# Side-chain substitutions in an antibody Fv against the PLAT domain of human pancreatic triacylglycerol lipase

Target sequence: WRYKVSVTLSGKKVTGHILVSLFGNKGNSKQYEIFKGTLKPDSTHSNEFDSDVDVGDLQMVKFIWYNNVINPTLPRVGASKIIVETNVGKQFNFCSPETVREEVLLTLTPC

Starting Fv, numbered sequentially along each chain: VH: QVQLVQSGAEVKKPGASVKVSCKASGYDFTFLPIHWVRQAPGQGLEWMGYIAAGPTFTKYNEKFKGKATMTSDTSASTAYMELSSLRSDDTAVYYCARKGDKSLTFAYWGQGTTVTVSS VL: DIVMTQSPSTLSASVGDRVTITCKASQSIGNYLAWYQQKPGKAPKLLISDATTLHSGVPSRFSGSGSGTEFTLTISSLQPDDFATYFCQQSYYYPYTFGQGTKLEIK

Predicted structure:
């Protein structure tokens, strides 16, 4: 099952990884890397991946990020919007106003 | 429930290598990193680094770069730490640990693996 | 690296005593401090996260306080099960560092 995930970032500008996992009524996906590089606030990054699992209708998504460097300013990054598109044309929108430290899971709910 | 189960004790000679395993269960192994912490006899705890498994990447404490190599097998939900060119001061208990879902603190610990390096 | 210094290194006390262990950080770490209990031959066990938050299943006689550079673990009425070594740890930034430990012994 093919999914396209678009993440619009919030918080501080850092260099690192962003990853997303999908949670639906039929199952949950693995965690997938959406982007590695400069994480700019308000920028949008997209990736496509094939899941062995049909998640069905998405109920929530989880976001996590990792800093490439040690940063004593303790930046926080978030995903203000995540859009998931399925290969059959369904689109699901998820939002959160929150930002998190690296390695902290952020849950996004439908919006 | 989250569990971390480590491989058994090892006795090695100087110059050898050792590979410690940490099998995770009770959660999706790819969601949070496995951290490694060592404790030399009668000493405090030292953070060594972590491995994230989905996708694979590592962060090392600079003190252990070149000494420790962290890998994983996602299909087995297992993290590994290899110590190379063992010296007597590598004698320690080595723990794997995982953070809580909402915190930066180590909520889950393996039982520890004693590595003894002696002539 | 952020240096974590515990005091005292060894503490002798009796069942029923109120005991206090102090942890100092070499720089401000906000509330990013954890307390662990470790018994001989066993892994550390999380007691307190975020300086003051009692971890699930930990008895209410344990409490944490402080912020910035000075932190305190308190056991309000010492029980036989509480004789162990206690470590503080900063989770402010990498490398994470631990205090040298406080061994709590029966008097």
């Amino acid at each position: 099952w093919r999914y396209k995930v678009s993440v619009t970032l919030s918080g501080k500008k850092v260099t690192g990884h962003i990853l997303v996992s999908l949670f639906g009524n039929k199952g949950n996906s693995k965690q997938y890397e959406i982007f590695k590089g400069t994480l700019k606030p308000d920028s949008t990054h997209s990736n496509e991946f094939d899941s062995d699992v049909d998640v069905g209708d998405l109920q929530m998504v989880k976001f996590i990020w990792y800093n490439n460097v040690i940063n004593p300013t303790l930046p926080r990054v978030g995903a203000s919007k995540i859009i998931v598109e399925t290969n059959v044309g369904k689109q699901f929108n998820f939002c959160s106003p929150e930002t998190v430290r690296e390695e902290v899971l952020l849950t996004l709910t439908p919006c | 429930q989250v569990q971390l189960v480590q491989s058994g004790a090892e006795v090695k000679k100087p110059g050898a290598s050792v590979k410690v395993s940490c099998k995770a269960s009770g959660y999706d192994f790819t969601f949070l990193p496995i951290h490694w912490v060592r404790q030399a006899p009668g000493q405090g705890l030292e953070w060594m680094g972590y491995i994230a498994a989905g996708p694979t990447f590592t962060k090392y404490n600079e003190k252990f770069k070149g000494k420790a190599t962290m890998t994983s097998d996602t299909s087995a939900s297992t993290a590994y730490m290899e110590l190379s060119s063992l010296r007597s001061d590598d004698t320690a208990v080595y723990y794997c640990a995982r953070k809580g879902d909402k915190s930066l603190t180590f909520a889950y610990w393996g039982q520890g693996t004693t590595v003894t390096v002696s002539s | 690296d952020i240096v974590m210094t515990q005091s005292p290194s060894t503490l002798s006390a009796s069942v029923g005593d109120r005991v206090t262990i102090t942890c100092k950080a070499s720089q401000s770490i906000g509330n990013y401090l954890a307390w662990y209990q470790q018994k001989p031959g066993k892994a550390p066990k999380l007691l307190i996260s975020d300086a003051t938050t009692l971890h699930s299943g930990v008895p209410s006689r344990f409490s944490g306080s402080g912020s910035g550079t000075e932190f305190t673990l308190t056991i309000s009425s010492l029980q036989p099960d509480d004789f162990a070594t206690y470590f503080c740890q900063q989770s402010y930034y990498y490398p994470y560092t631990f205090g040298q430990g406080t061994k709590l012994e029966i008097k």

All structures and effects described here were computed predictions, not measurements.

## CDR-H1 and CDR-L3

In round 1, heavy-chain Phe31His seemed to help predicted binding slightly, and the variant replaced the starting design as the reference. Histidine preserved the phenylalanine's contacts with target Ser21, Phe23 and Gln31. It added a hydrogen bond to the backbone of target Ser29 and another from its own backbone to Gln31, suggesting that a ring with polar atoms suited this site.

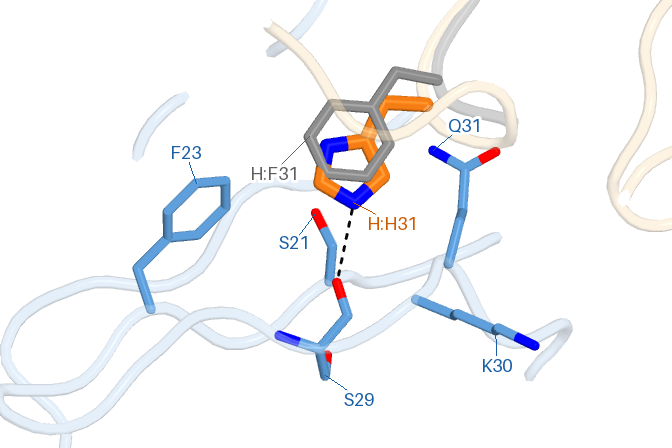
Heavy-chain Phe31His near target Ser21, Phe23, Ser29 and Gln31, with the old side chain gray, the new one orange and target residues blue. Here and below, any dashes link polar atoms that lie close in one sampled model; the text goes by what most predictions agree on, which may be fewer bonds.

In round 2, heavy-chain Thr30Lys and light-chain Ser91Leu yielded a predicted looser binder and were discarded. The threonine had hydrogen-bonded to the backbone of target Gln31, whereas lysine merely lay against target Ser29 and Lys30. Leucine lost the serine's backbone hydrogen bond to target Arg101 and only grazed Leu74. Either loss could have mattered.

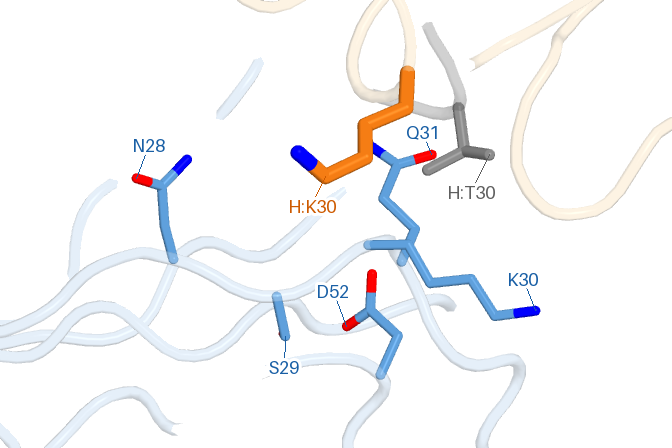
Heavy-chain Thr30Lys near target Ser29, Lys30 and Gln31.

Under the round 3 combination of heavy-chain His31Tyr, heavy-chain Pro33Glu and light-chain Tyr94Ser, interaction with the target was predicted to be favored, and all three entered the reference. Tyr31 stayed against target Phe23, reached Leu105 and hydrogen-bonded to Lys62. Heavy-chain Glu33 gained a hydrogen bond to target Tyr66, although it sat near the like charge of Glu103. Ser94 gave up a hydrogen bond to that same target glutamate. The gains apparently outweighed the costs, but this round could not apportion the credit.

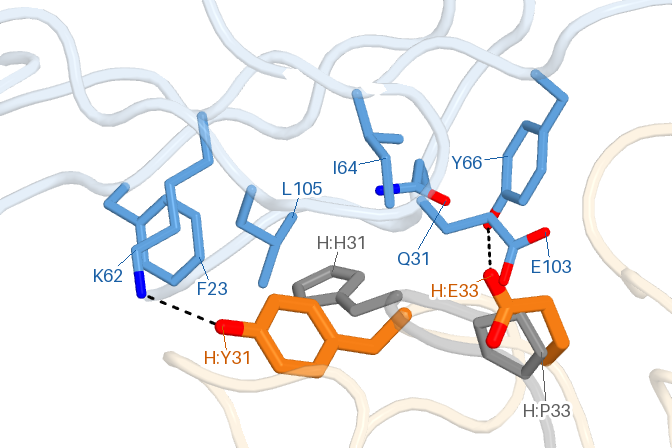
Heavy-chain His31Tyr and Pro33Glu near target Phe23, Lys62, Tyr66, Glu103 and Leu105.

In round 4, heavy-chain Thr30Ser and Asp101Leu with light-chain Tyr93Met seemed to hurt predicted binding greatly, and the reference stood. Each new residue kept its predecessor's contacts, including those of Met93 with target Ile70 and Pro72. Heavy-chain Tyr31 lost touch with target Lys62 and Leu105, but the contacts did not clearly explain so large a decline.

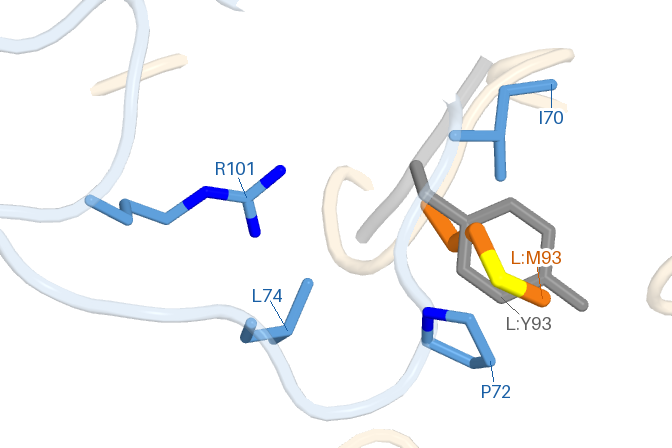
Light-chain Tyr93Met near target Ile70, Pro72 and Leu74.

In round 5, heavy-chain Thr30Lys with light-chain Ser91Glu and Tyr96Ser yielded a much looser binder in the prediction, and none was kept. The original residues had hydrogen-bonded to target Gln31, Arg101 and Glu103, respectively. The variant could not be placed reliably on the target, so its contacts remained unknown.

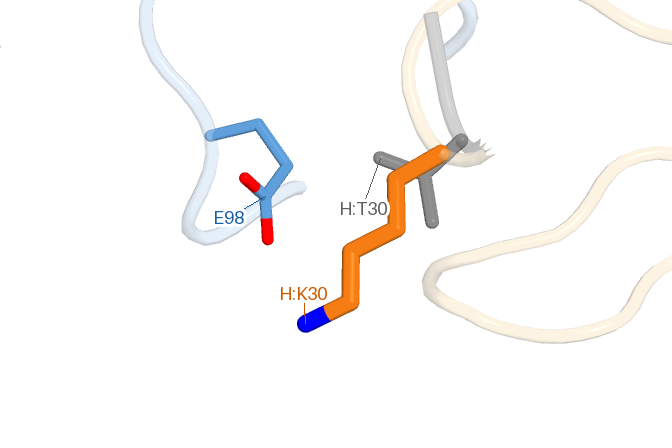
Heavy-chain Thr30Lys near target Glu98, with the old binder laid onto the new pose.

## The heavy-chain loops and the target's strands

With heavy-chain Gly54Tyr and Pro55Ile in round 6, the modelled interaction was essentially unaffected, so the reference stayed. Glycine had only brushed target Gln31, while tyrosine covered target Gln31, Tyr32 and Glu33. Isoleucine added target His17 to the proline's contacts with Leu19 and Glu33. More contact did not by itself make a better design.

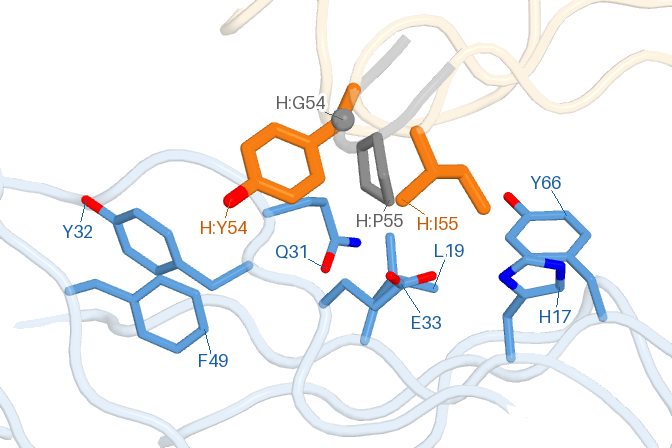
Heavy-chain Gly54Tyr and Pro55Ile near target His17, Leu19, Gln31, Tyr32 and Glu33.

In round 7, heavy-chain Tyr31His and light-chain Ser91Gln appeared to weaken predicted binding and were dropped. Gln91 retained the backbone hydrogen bond to target Arg101. Histidine returned to target Ser21 and Ser29, abandoning Lys62 and Leu105. The shorter ring was a plausible cause, though the light-chain substitution could not be excluded.

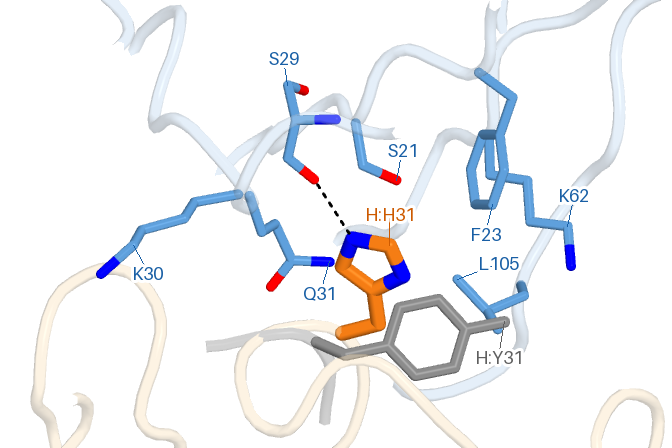
Heavy-chain Tyr31His near target Ser21, Phe23, Ser29, Lys62 and Leu105.

In round 8, heavy-chain Asp101Trp yielded a binder predicted to be about equivalent to the reference and was not adopted. Aspartate had scarcely reached target Lys62 and Leu105, whereas tryptophan rested against Leu105. Heavy-chain Tyr31 meanwhile traded those two residues for target Ser21, Ser29 and Lys30, so that rearrangement did not always signal a poorer design.

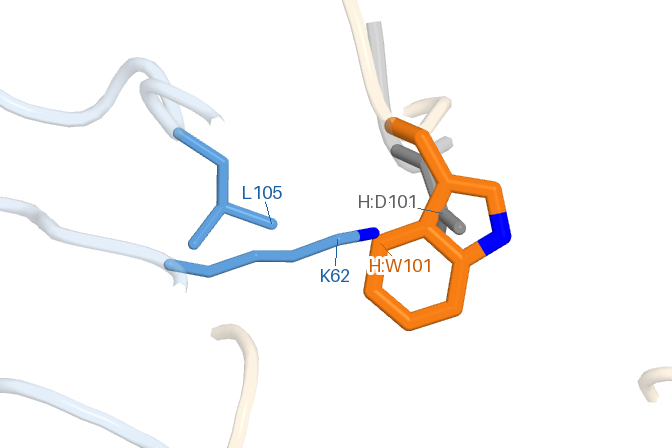
Heavy-chain Asp101Trp near target Lys62 and Leu105.

Under heavy-chain Lys99Gln in round 9, the predicted interaction was disfavored, and lysine was retained. Both residues hydrogen-bonded to the backbone of target Glu103. The difference may have been charge, since lysine could offset the repulsion between heavy-chain Glu33 and target Glu103 and neutral glutamine could not.

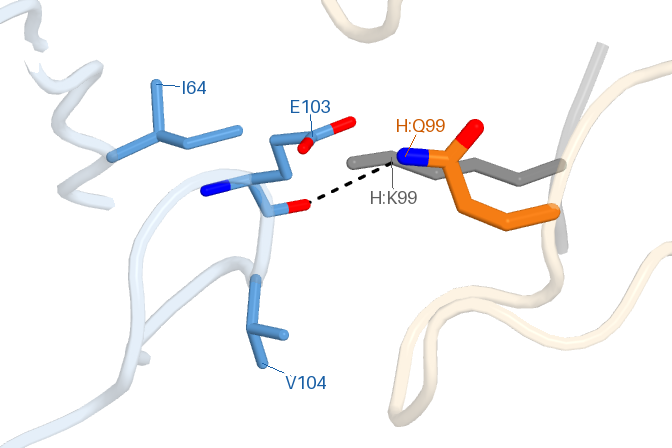
Heavy-chain Lys99Gln near target Ile64, Glu103 and Val104.

In round 10, heavy-chain Thr30Lys, Pro55Ile and Lys99Gln seemed to damage predicted binding severely and were set aside. Thr30 and Lys99 had bonded to the target backbone, and Pro55 had lain against target Leu19 and Glu33. No dependable arrangement of the new complex emerged, although Lys99Gln had already been unfavorable alone.

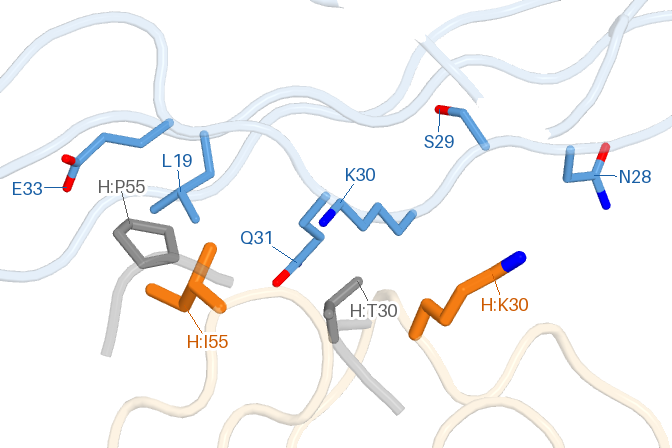
Heavy-chain Pro55Ile and Thr30Lys near target Leu19, Lys30, Gln31 and Glu33.

In round 11, heavy-chain Thr30Lys, Glu33Pro and Phe57Leu gave a predicted looser binder, leaving the reference unchanged. Lysine lost the hydrogen bond to the backbone of target Gln31, and proline still touched target Tyr66 but could not hydrogen-bond to it. Leucine also stayed against Tyr66 while exchanging target His17 for Asn68. The three effects could not be separated.

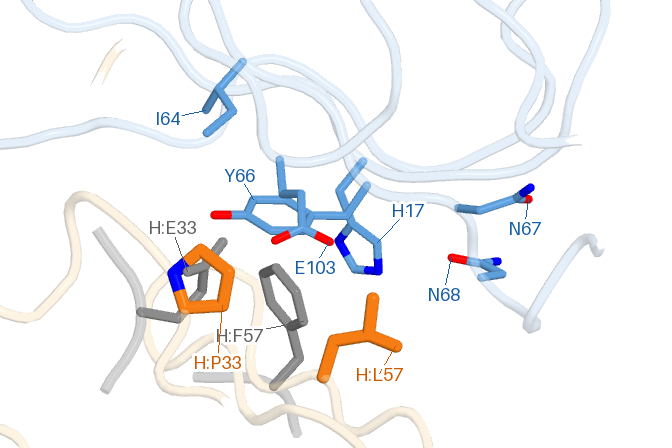
Heavy-chain Phe57Leu and Glu33Pro near target His17, Tyr66, Asn68 and Glu103.

## The target's loops around Gln31 and Arg101

With heavy-chain Leu104Asn and light-chain Tyr32Val in round 12, the computed interaction was strongly disfavored, and neither was kept. Leucine had spanned target Arg101, Glu103 and Val104, but asparagine touched only Val104. Valine kept the tyrosine's contact with target Arg101 and lost Leu74. Together they probably removed too much of the packing around the arginine.

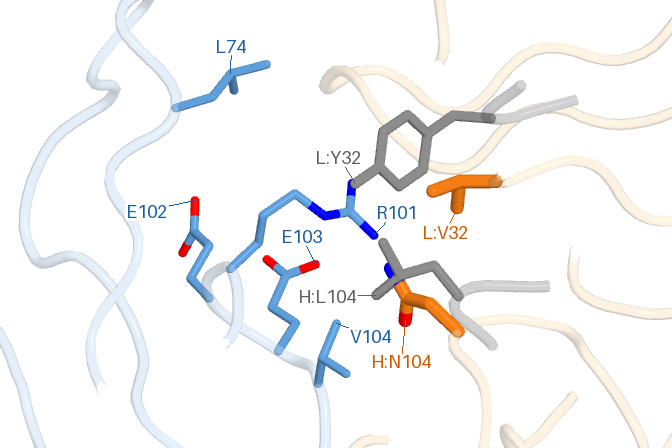
Heavy-chain Leu104Asn and light-chain Tyr32Val near target Leu74, Arg101, Glu103 and Val104.

In round 13, heavy-chain Thr30Lys alone seemed to hurt predicted binding greatly and was rejected. The hydrogen bond to the backbone of target Gln31 disappeared, and lysine lay against target Ser29 and Lys30. A long, positive side chain beside another lysine was probably a poor replacement for a short hydroxyl-bearing one. This substitution may therefore have burdened the earlier combinations containing it, leaving its partners hard to judge.

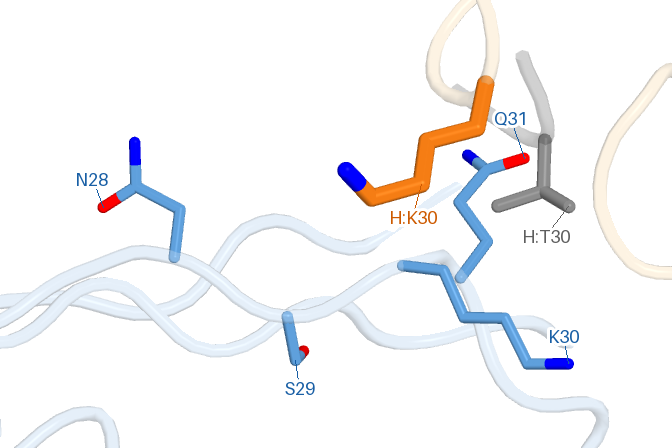
Heavy-chain Thr30Lys near target Asn28, Ser29, Lys30 and Gln31.

In round 14, heavy-chain Lys59Asn yielded a binder predicted to be far looser, so lysine stayed. It had formed salt bridges with target Glu102 and Glu103, whereas asparagine made no lasting contact with the target. This acidic pair appeared to need a partner with both reach and positive charge.

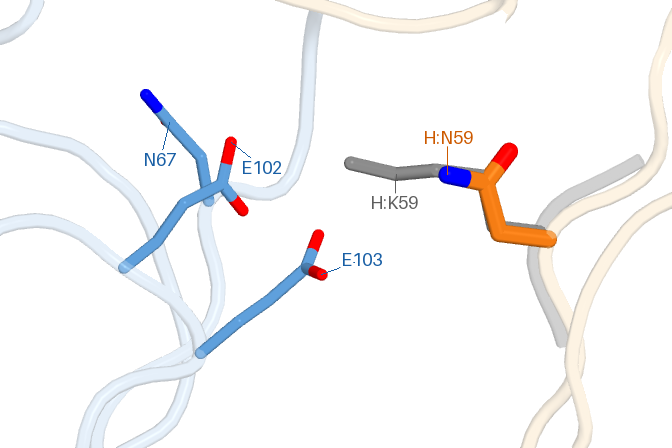
Heavy-chain Lys59Asn near target Asn67, Glu102 and Glu103.

Under heavy-chain Lys99Arg and light-chain Tyr92Asp in round 15, the predicted interaction was heavily disfavored, and both were discarded. Lys99 had bonded to the backbone of target Glu103, while Tyr92 had touched target Leu74 and hydrogen-bonded with Pro72 and Arg101. The variant's placement was too uncertain to interpret. Exchanging an aromatic ring for a small acid was the more drastic change, but arginine may also have contributed.

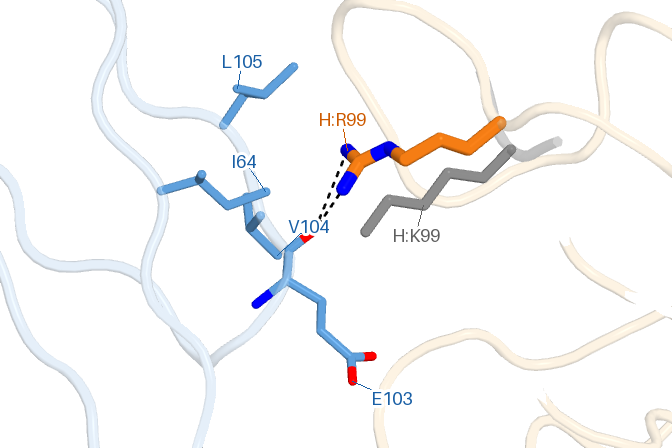
Heavy-chain Lys99Arg near target Ile64, Glu103, Val104 and Leu105.

In round 16, heavy-chain Asp101Ile and light-chain Tyr32Trp appeared to weaken predicted binding sharply and were not carried forward. Isoleucine met target Leu105 more fully than aspartate had, and tryptophan kept the tyrosine's contacts with target Leu74 and Arg101. Heavy-chain Tyr31 shifted much as it had without penalty in round 8, so the contacts left this result unexplained.

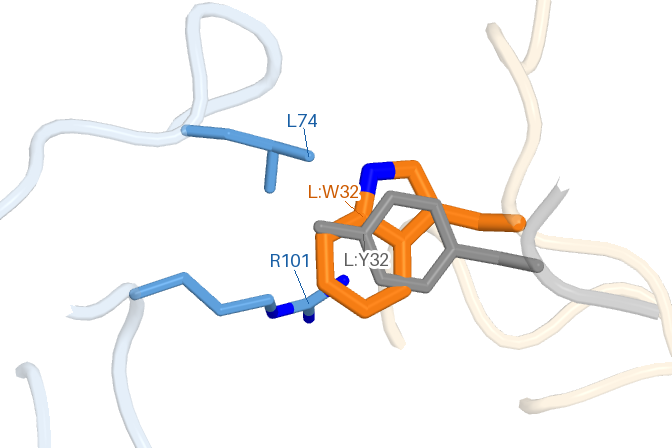
Light-chain Tyr32Trp near target Leu74 and Arg101.

## The strand surface around target Lys62 and Tyr66

In round 17, heavy-chain Tyr31Phe produced a predicted looser binder, and tyrosine was retained. Phenylalanine still touched target Phe23 and Lys62, but lost the hydrogen bond to Lys62 and exchanged Leu105 for Ser21. Since the two side chains differ only by a hydroxyl, this round isolated that group's value. Together with round 1, it suggested a preference for a ring able to form hydrogen bonds.

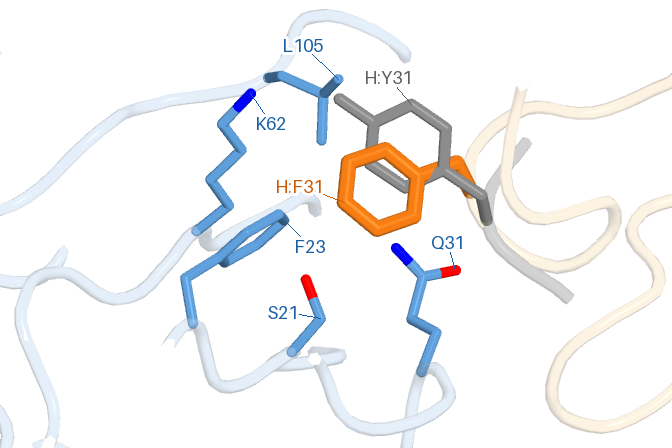
Heavy-chain Tyr31Phe near target Ser21, Phe23, Lys62 and Leu105.

With heavy-chain Pro55Ile and Lys102Phe in round 18, the modelled interaction was favored, and both entered the reference. Isoleucine again added target His17 to the contacts with Leu19 and Glu33. Nearby, heavy-chain Ala52 met target Tyr66, and heavy-chain Tyr50 hydrogen-bonded to target Glu103. Neither residue at heavy-chain position 102 touched the target consistently. Similar gains had brought no benefit in round 6, so isoleucine could not take sole credit.

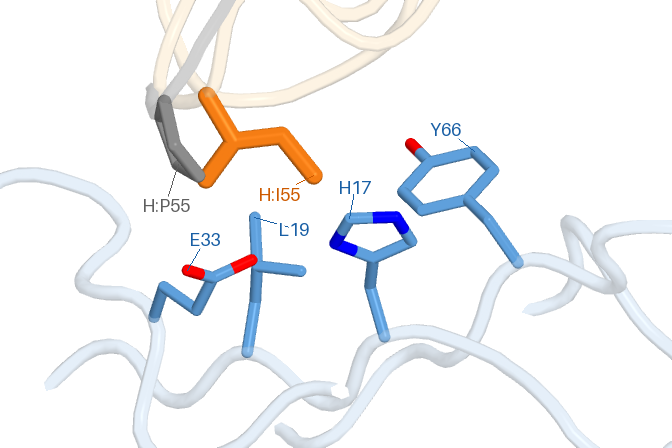
Heavy-chain Pro55Ile near target His17, Leu19, Glu33 and Tyr66.

In round 19, heavy-chain Ala52Tyr seemed to hurt predicted binding and was dropped. Alanine had touched only target Tyr66, while tyrosine also reached Leu19 and Gln31. However, heavy-chain Asp28 lost contact with target Lys30, and heavy-chain Thr30 and Tyr31 lost packing and a backbone hydrogen bond, respectively, with target Gln31. The large ring probably crowded the neighboring CDR-H1 loop.

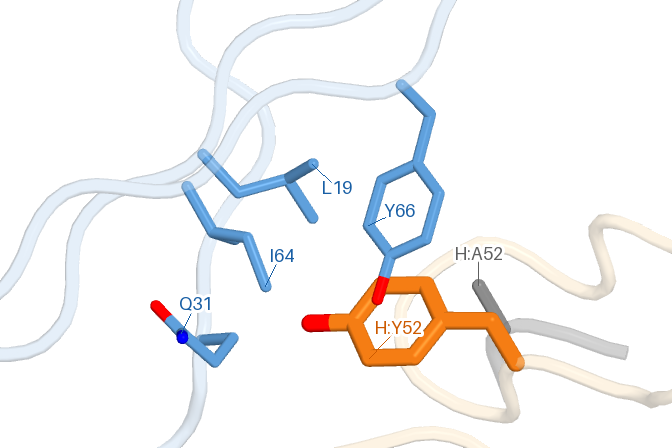
Heavy-chain Ala52Tyr near target Leu19, Gln31, Ile64 and Tyr66.

## The whole interface

The best design came from round 18 and was predicted to bind far better than the start, with a confidently modelled interface. It carried heavy-chain Phe31Tyr, Pro33Glu, Pro55Ile and Lys102Phe, together with light-chain Tyr94Ser.

Final sequence: VH: QVQLVQSGAEVKKPGASVKVSCKASGYDFTYLEIHWVRQAPGQGLEWMGYIAAGITFTKYNEKFKGKATMTSDTSASTAYMELSSLRSDDTAVYYCARKGDFSLTFAYWGQGTTVTVSS VL: DIVMTQSPSTLSASVGDRVTITCKASQSIGNYLAWYQQKPGKAPKLLISDATTLHSGVPSRFSGSGSGTEFTLTISSLQPDDFATYFCQQSYYSPYTFGQGTKLEIK

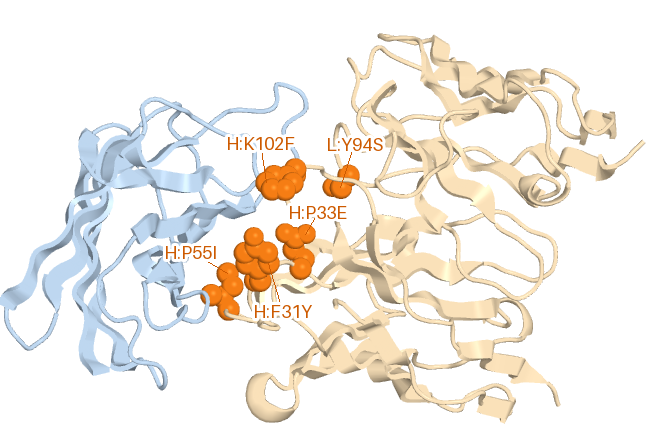
The final complex, with the target pale blue, the binder pale orange and side chains that differ from the start as orange spheres.

The clearest preferences came from single heavy-chain substitutions. The predictions favored threonine at position 30, bonded to the backbone of target Gln31, and a hydroxyl-bearing ring at 31, beside target Phe23, Lys62 and Leu105. They also favored positive lysines at heavy-chain 59 and 99, facing the acidic loop of target Glu102 and Glu103, and a small residue at heavy-chain 52.

Combined substitutions gave less direct support to heavy-chain Glu33 against target Tyr66 and to the hydrophobic pair of heavy-chain Ile55 and Phe102. They likewise favored keeping heavy-chain Leu104 and light-chain Tyr32, Tyr92 and Tyr93, whose hydrophobic and aromatic surfaces covered target Ile70, Pro72, Leu74 and Arg101.

On the heavy chain, the predictions argued against lysine at 30, a bulky ring at 52 and neutral amides at 59 or 99. Extra aromatic bulk at 54 or 101 added contact without evident benefit in the variants tried. Overall, they favored preserving well-placed hydrogen bonds and complementary charges over simply enlarging the interface.